Target, a type II toxin-antitoxin system RelE/ParE family toxin from Planctomycetales: MSRRVSLTDRARRQLDDAAEWWSKNRSAEQAERWADLFTQAILDLGESAQRQPRARESKSLPIELRELLFGLGKKPSHRALFAIRPDQVVVYAIRHVSQSDVGIDDL

Starting binder, a nanobody (VHH) of 113 residues: EVQLVESGGGVVQPGGSLRLSCVASRITLDIYINAWYRQTPGNQRDWLATIFPSGFKIYADSVKGRFTVSRDNAKNTVYLQMNSLRPEDTALYYCRDSSNGYWGQGTLVTVSS

The two are predicted to dock like this:
Amino acid sequence: MSRRVSLTDRARRQLDDAAEWWSKNRSAEQAERWADLFTQAILDLGESAQRQPRARESKSLPIELRELLFGLGKKPSHRALFAIRPDQVVVYAIRHVSQSDVGIDDL
Amino acid sequence: EVQLVESGGGVVQPGGSLRLSCVASRITLDIYINAWYRQTPGNQRDWLATIFPSGFKIYADSVKGRFTVSRDNAKNTVYLQMNSLRPEDTALYYCRDSSNGYWGQGTLVTVSS
Repeated sequence: MSRRVSLTDRARRQLDDAAEWWSKNRSAEQAERWADLFTQAILDLGESAQRQPRARESKSLPIELRELLFGLGKKPSHRALFAIRPDQVVVYAIRHVSQSDVGIDDL
Repeated sequence: EVQLVESGGGVVQPGGSLRLSCVASRITLDIYINAWYRQTPGNQRDWLATIFPSGFKIYADSVKGRFTVSRDNAKNTVYLQMNSLRPEDTALYYCRDSSNGYWGQGTLVTVSS
């Protein structure tokens, strides 16, 4: 069972912002590698979304959020926050793991 | 079947310009990350430029300031504008859809005096 995966406009901007951070703070090559592999992991949610854990924020929100953790090294650097619909996976946010919890205004 | 088709390569003198195109069938380019690479014989593919979903762009140092990546979502096409070309830019140029792991067949650019 495979679902279409889409990003909200906010999640797209956050992906670009994270890539810019990597480019400025590490290298353009690491930004490209991070984004290439992270995007592949996000698109794989079409198959794997139900196996991802609930995000800690889910209790405080009117929708069930799950999270995909990703990093190039041993530890995750970023999380994609998403919800599962019958026919699609919607990614609402892409955040660094150290950022504060998302609230309704962040979605 | 998903395919990426590069075009626009050719022979140009040093200092010249070329614009490469990459047309994707059956995918939208506004959701995915698109990149350009090049390869010389006996070497690995070198990353050149990437355009992100909302338009942020990054470049390898070797081409920064000379090459510009862009995207036309209505045509499902990614472009590489190459200016101030040098003999060392001679290579087979590939586009890549990072989200699907596909490569195009390549388009040859030759820069010779």

The site was a mostly helical surface of the target, where acidic D16, E20, E29, E32 and D36 lay among nonpolar L15, A19, A28, A31, A35 and L43, with R12 and a strand (V5 to L7) to one side. In the starting binder, CDR2 covered target R12 to E20 and reached A28 to A35. Framework Y37 hydrogen-bonded to target E32, and framework W47 rested against target A28, E29 and E32. From CDR3, R96 formed a salt bridge and S98 a hydrogen bond with target D36. Residues are numbered sequentially along each chain, without an antibody numbering scheme. All structures and effects on binding were computed, and none was tested experimentally.

The first trial, F56S in CDR2, rendered the binder far less sticky toward the target in the prediction. F56 had lain across target D16, A19 and E20, with its backbone hydrogen-bonded to D16. The serine variant could not be placed reliably, which suggested that the broad ring helped to seat the loop. The starting design remained the current lead.

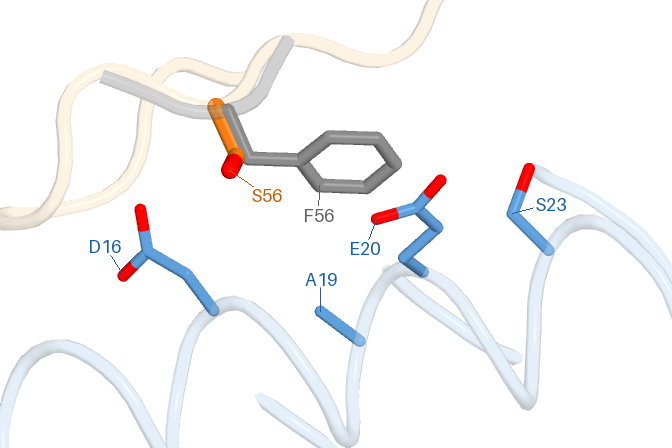
F56S laid onto the earlier pose near target D16, A19, E20 and S23, with the old side chain gray, the new one orange and target residues blue. Each close-up shows one of several predicted models, with close polar atoms joined by dashes; the description keeps to bonds found in a majority of the models.

At the same position, F56E was predicted to be very harmful to binding. The binder adopted a different pose, in which E56 met target P62 instead of D16, A19 and E20. A carboxylate was probably a poor substitute for a ring between two acidic target residues. The replacement was dropped.

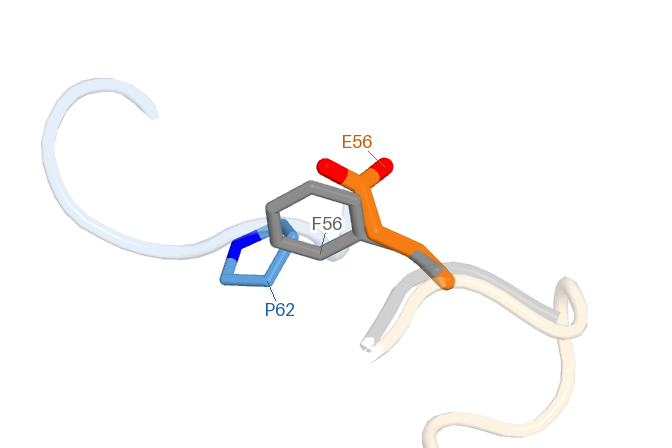
F56E near target P62, with the old binder laid onto the new pose.

With D30N in CDR1, the binder ended up binding better in the model. D30 had only grazed target R12, whereas N30 rested against target S6 and hydrogen-bonded to the backbone of L7, while its own backbone bonded to R12. An amide can donate a hydrogen bond, which a carboxylate cannot, and this may have secured the loop to the strand. Although binder S54 lost some packing with target D16, this variant became the current lead.

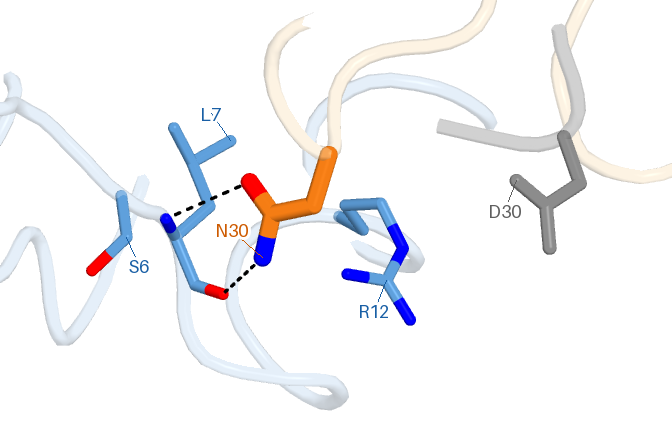
D30N near target S6, L7 and R12, with the old binder laid onto the new pose.

Carrying S99A in CDR3, the binder was expected to attach about as firmly as the current lead. Serine had brushed target T39 and L43, and alanine did the same while also skimming Q40, so the hydroxyl appeared dispensable. Elsewhere, binder T50 and S54 gained packing and L29 lost it. S99 was retained.

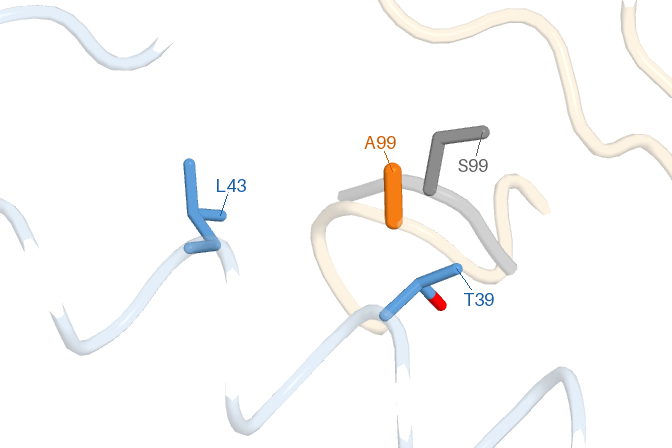
S99A near target T39 and L43.

Together, S98D and S99G made the binder much less sticky in the prediction. The hydrogen bond from S98 to target D36 and the light contacts of S99 gave way to a complex with no dependable arrangement. Aspartate would have put a negative charge beside D36, and glycine may have loosened CDR3, but the effects were not separated. Neither was kept.

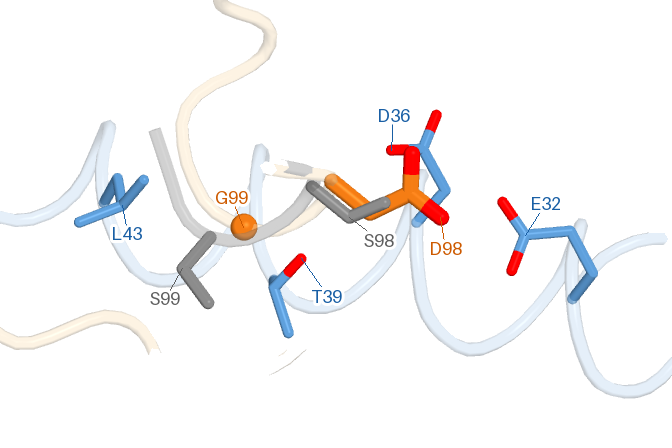
S98D and S99G laid onto the earlier pose near target E32, D36, T39 and L43.

For predicted binding, N100H in CDR3 was inconsequential. N100 had just reached target L43, whereas H100 made a backbone hydrogen bond to target Q40. Binder S98 meanwhile lost its bond to target D36, so gain and loss may have cancelled. The current lead was unchanged.

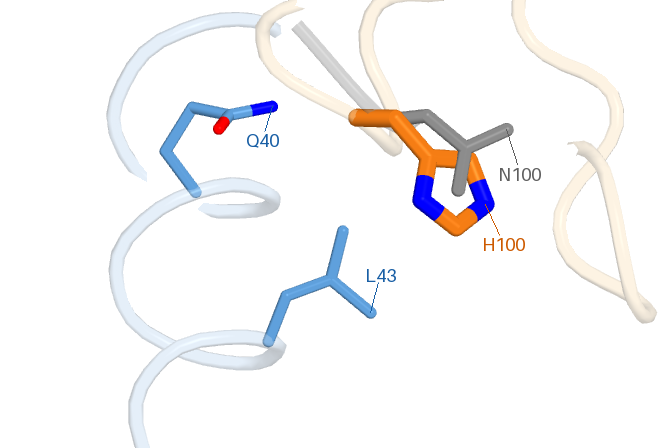
N100H near target Q40 and L43.

With F52R in CDR2 and S98G, the binder ended up binding far worse in the model. F52 had covered target A19 and A35, while R52 turned to D16 and formed a salt bridge. G98 lacked the hydrogen bond to target D36, and the bonds from binder N30 to target L7 and from binder Y37 to target E32 also disappeared. The new charge pair apparently could not make up for these losses, and both replacements were discarded.

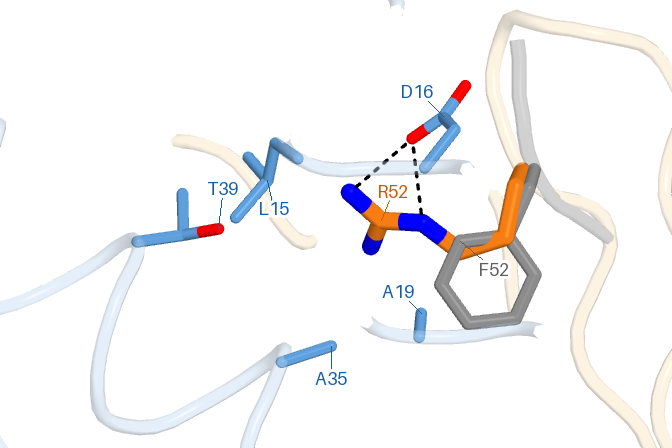
F52R near target L15, D16, A19, A35 and T39.

Carrying L29S in CDR1 and the reversion N30D, the binder was predicted to attach less firmly. L29 had leaned on target L43, which S29 only skimmed, although binder I31 gained contact there. D30 still met target S6 and R12 but no longer bonded to the L7 backbone, and binder T50 and S98 lost hydrogen bonds to target E32 and D36. The result agreed with the earlier preference for asparagine, without excluding an effect of L29S. The pair was not adopted.

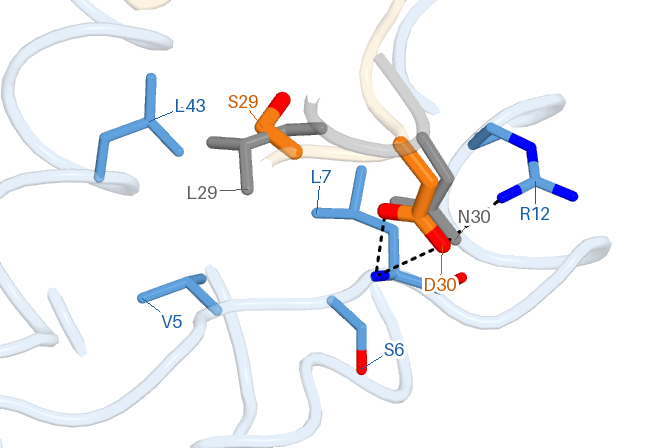
N30D and L29S near target V5, S6, L7, R12 and L43.

S54I in CDR2 left the modelled binder far less sticky toward the target. In the current lead, S54 hydrogen-bonded to target D16 through both backbone and side chain. With isoleucine, no credible binding mode emerged, possibly because a bulky, branched side chain did not fit so close to the helix. Serine stayed.

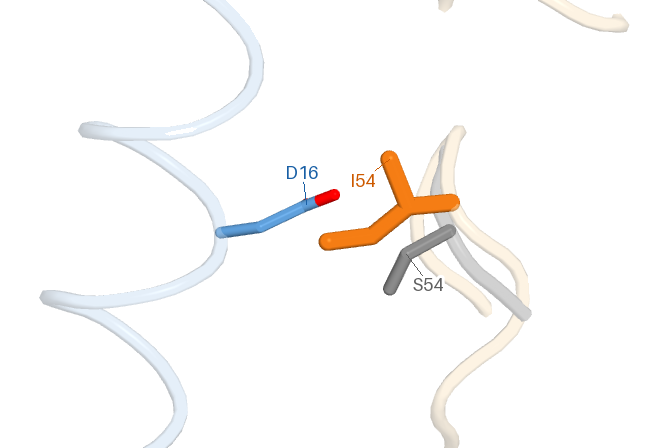
S54I laid onto the earlier pose near target D16.

The combination of L29S and S54A was beneficial for predicted binding. A54 gave up the hydroxyl bond to target D16 but kept the backbone bond and nestled against R13 and D16, suggesting that small size mattered more here than polarity. S29 again made only faint contact with target L43. Binder I31, F52 and P53 gained packing with target L43, D16 and L15, respectively, while S98 lost its bond to target D36. Neither replacement was tested alone, and both entered the current lead.

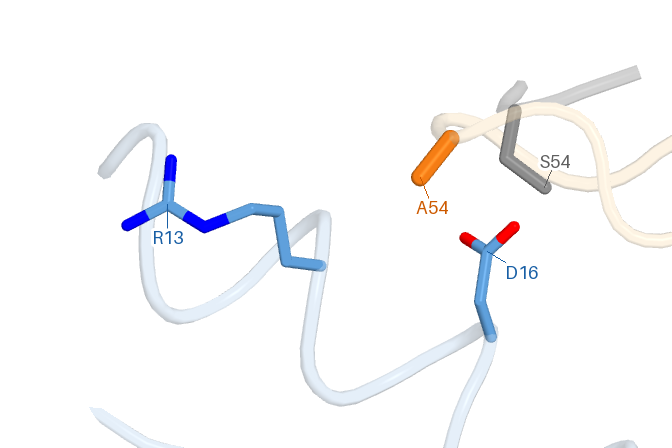
S54A near target R13 and D16.

With G55R in CDR2 and S98D, the binder ended up with much poorer computed binding. Its pose changed, and R55 made no lasting contact where G55 had offered a backbone hydrogen bond to target D16. S98 had rested on target T39, whereas D98 lay against R12 and close to the like charge of D16. Either a bulky arginine or an added acid could have displaced the binder, and neither was retained.

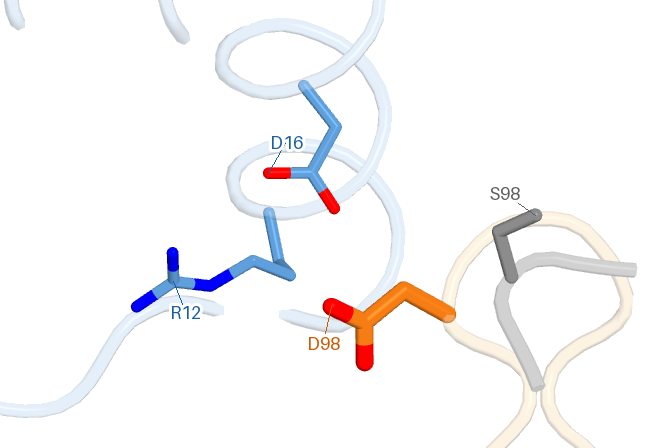
S98D near target R12 and D16, with the old binder laid onto the new pose.

Carrying F56Y and S98Y, the binder was expected to attach more firmly. Y56 preserved the phenylalanine's contacts with target D16, A19, E20 and S23, including the backbone bond. Where S98 had met only target T39, Y98 spread over E32, A35, D36 and T39 and hydrogen-bonded to E32. A ring tipped with a hydroxyl plausibly suited this mixed nonpolar and acidic patch. The contacts changed chiefly at position 98, but the gain could be assigned only to the pair, which joined the current lead.

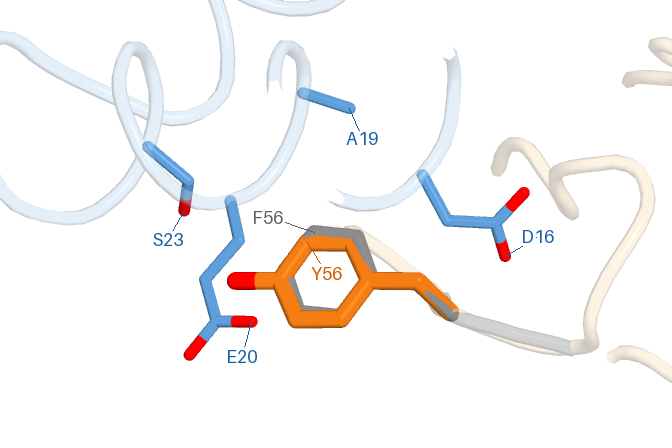
F56Y near target D16, A19, E20 and S23.

F52I together with R96N in CDR3 sharply reduced the predicted stickiness of the binder. F52 had spanned target D16, A19 and A35, and R96 had paired with target D36. The variant found no convincing placement. Isoleucine lacks the ring's reach and asparagine lacks the positive charge, so either loss could have been responsible. Both were rejected.

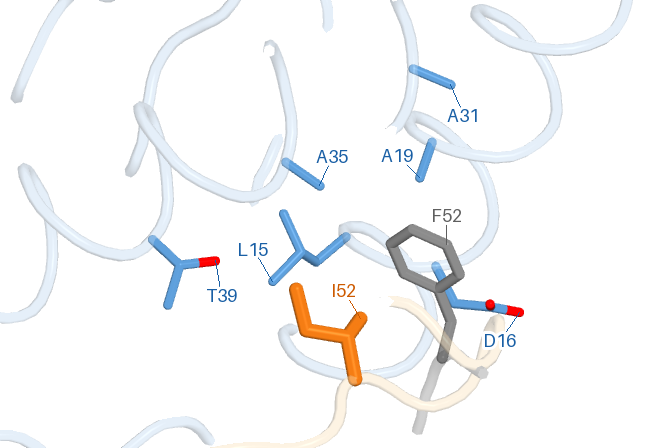
F52I near target L15, D16, A19, A31, A35 and T39.

Tried again in the current lead, S99A made no appreciable difference to predicted binding. Alanine, like serine, only brushed target T39 and L43, as would be expected at the rim of the interface. Binder N30 gained some packing with target R12, to no evident benefit, and the replacement was not carried forward.

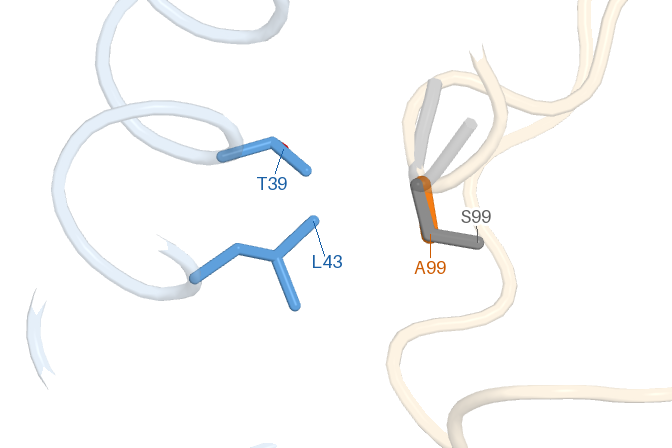
S99A near target T39 and L43.

With Y98N, the binder ended up binding far worse in the model. The tyrosine's hydrogen bond and broad contact across target E32 to T39 vanished. The binder settled elsewhere, with N98 against target R12 and hydrogen-bonded to D16. This isolated change supported the value of Y98, although size alone could not explain it, since the small serine had held the original pose in earlier designs. Y98 was kept.

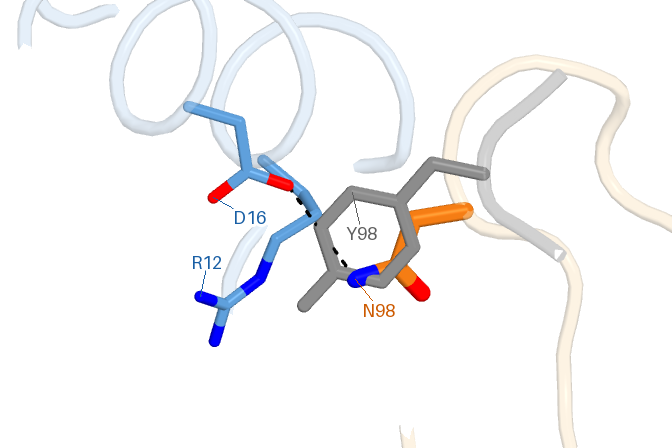
Y98N near target R12 and D16, with the old binder laid onto the new pose.

Carrying G55N and S99T, the binder was predicted to attach with about equal firmness. N55 maintained the backbone hydrogen bond to target D16, so glycine was apparently not essential for it. T99 sat against target L43 more fully than serine had, without a net gain for the pair. The current lead stood.

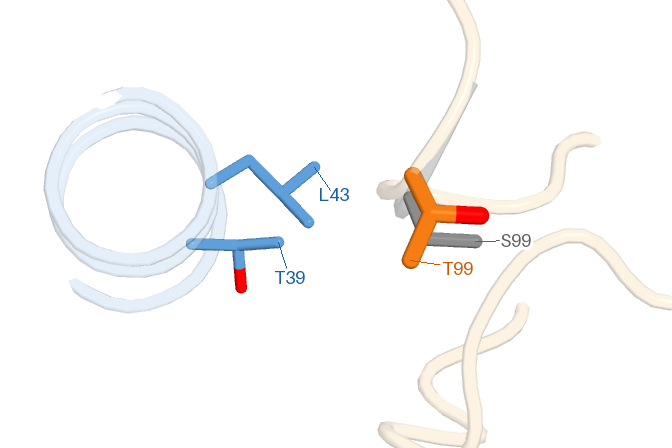
S99T near target T39 and L43.

F52Q and A54F made the modelled binder far less sticky. F52 had bridged target D16, A19 and A35, and A54 had fitted closely against R13 and D16, but the variant's position on the target was uncertain. Glutamine removed an aromatic surface, while phenylalanine added bulk where isoleucine had already fared poorly. Both may have contributed, and neither was adopted.

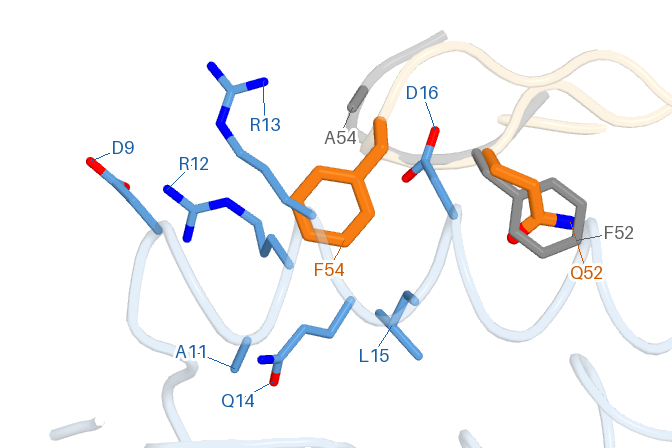
A54F and F52Q laid onto the earlier pose near target D9 and A11 to D16.

For predicted binding, S29G with S99N had little consequence. G29 lost the serine's faint contact with target L43, and N99 still grazed L43 but no longer T39. Binder Y98 also lost its packing with target E32. Both replaced side chains seemed peripheral, and the two serines were retained.

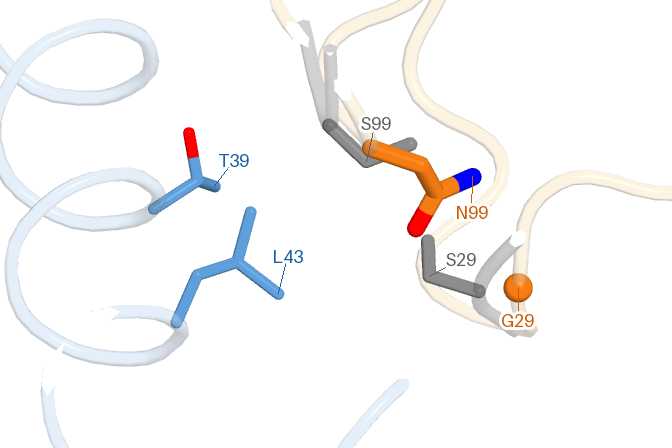
S99N and S29G near target T39 and L43.

With F52E and R96Q, the binder ended up with far weaker computed binding. The pair removed the ring that met target D16, A19 and A35 and the salt bridge to target D36, and no trustworthy pose was obtained. Adding an acid near D16 while neutralizing the partner of D36 probably worsened the charge match with this acidic surface. Both replacements were discarded.

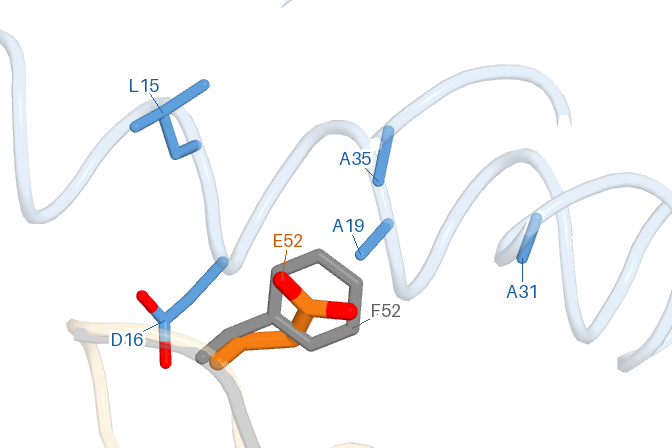
F52E laid onto the earlier pose near target L15, D16, A19, A31 and A35.

The best design overall carried L29S, D30N, S54A, F56Y and S98Y. It was predicted to bind far better than the starting nanobody, and its interface was modelled with confidence.

Final binder: EVQLVESGGGVVQPGGSLRLSCVASRITSNIYINAWYRQTPGNQRDWLATIFPAGYKIYADSVKGRFTVSRDNAKNTVYLQMNSLRPEDTALYYCRDYSNGYWGQGTLVTVSS

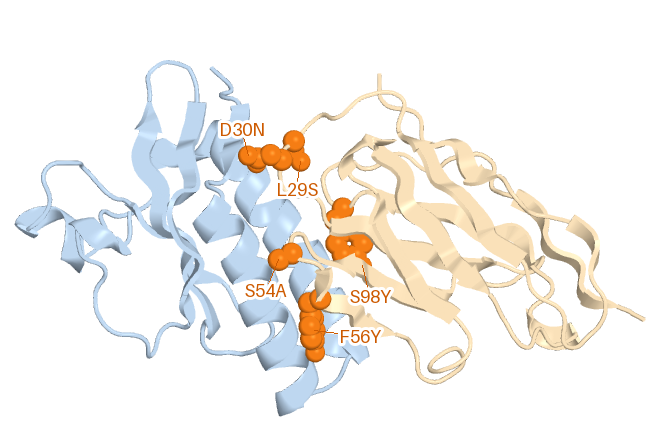
The whole final complex, with the target pale blue, the binder pale orange and side chains that differ from the start shown as orange spheres.

Against this target, the predictions favored aromatic side chains laid along the helices: phenylalanine or tyrosine at binder position 56 over target D16 to S23, and tyrosine at 98 over target E32 to T39. They also favored keeping F52 over target A19 and A35 and R96 opposite target D36, although these two were changed only alongside other replacements. Binder position 54 was best kept small, with the backbone of 54 to 56 free to hydrogen-bond to target D16, and asparagine at 30 supplied a donor for the target L7 backbone. Binder I31, Y37, W47, P53 and I58 completed the interface but were never varied. Positions 29, 99 and 100 tolerated the alternatives tried in at least one setting, as did 55 for asparagine.

The predictions disfavored bulk at binder position 54, loss of the ring at 56, asparagine at 98, and every variant that placed an acid at 52, 56 or 98, facing the target's own carboxylates. A new salt bridge or hydrogen bond was not enough to improve predicted binding when established contacts were lost with it.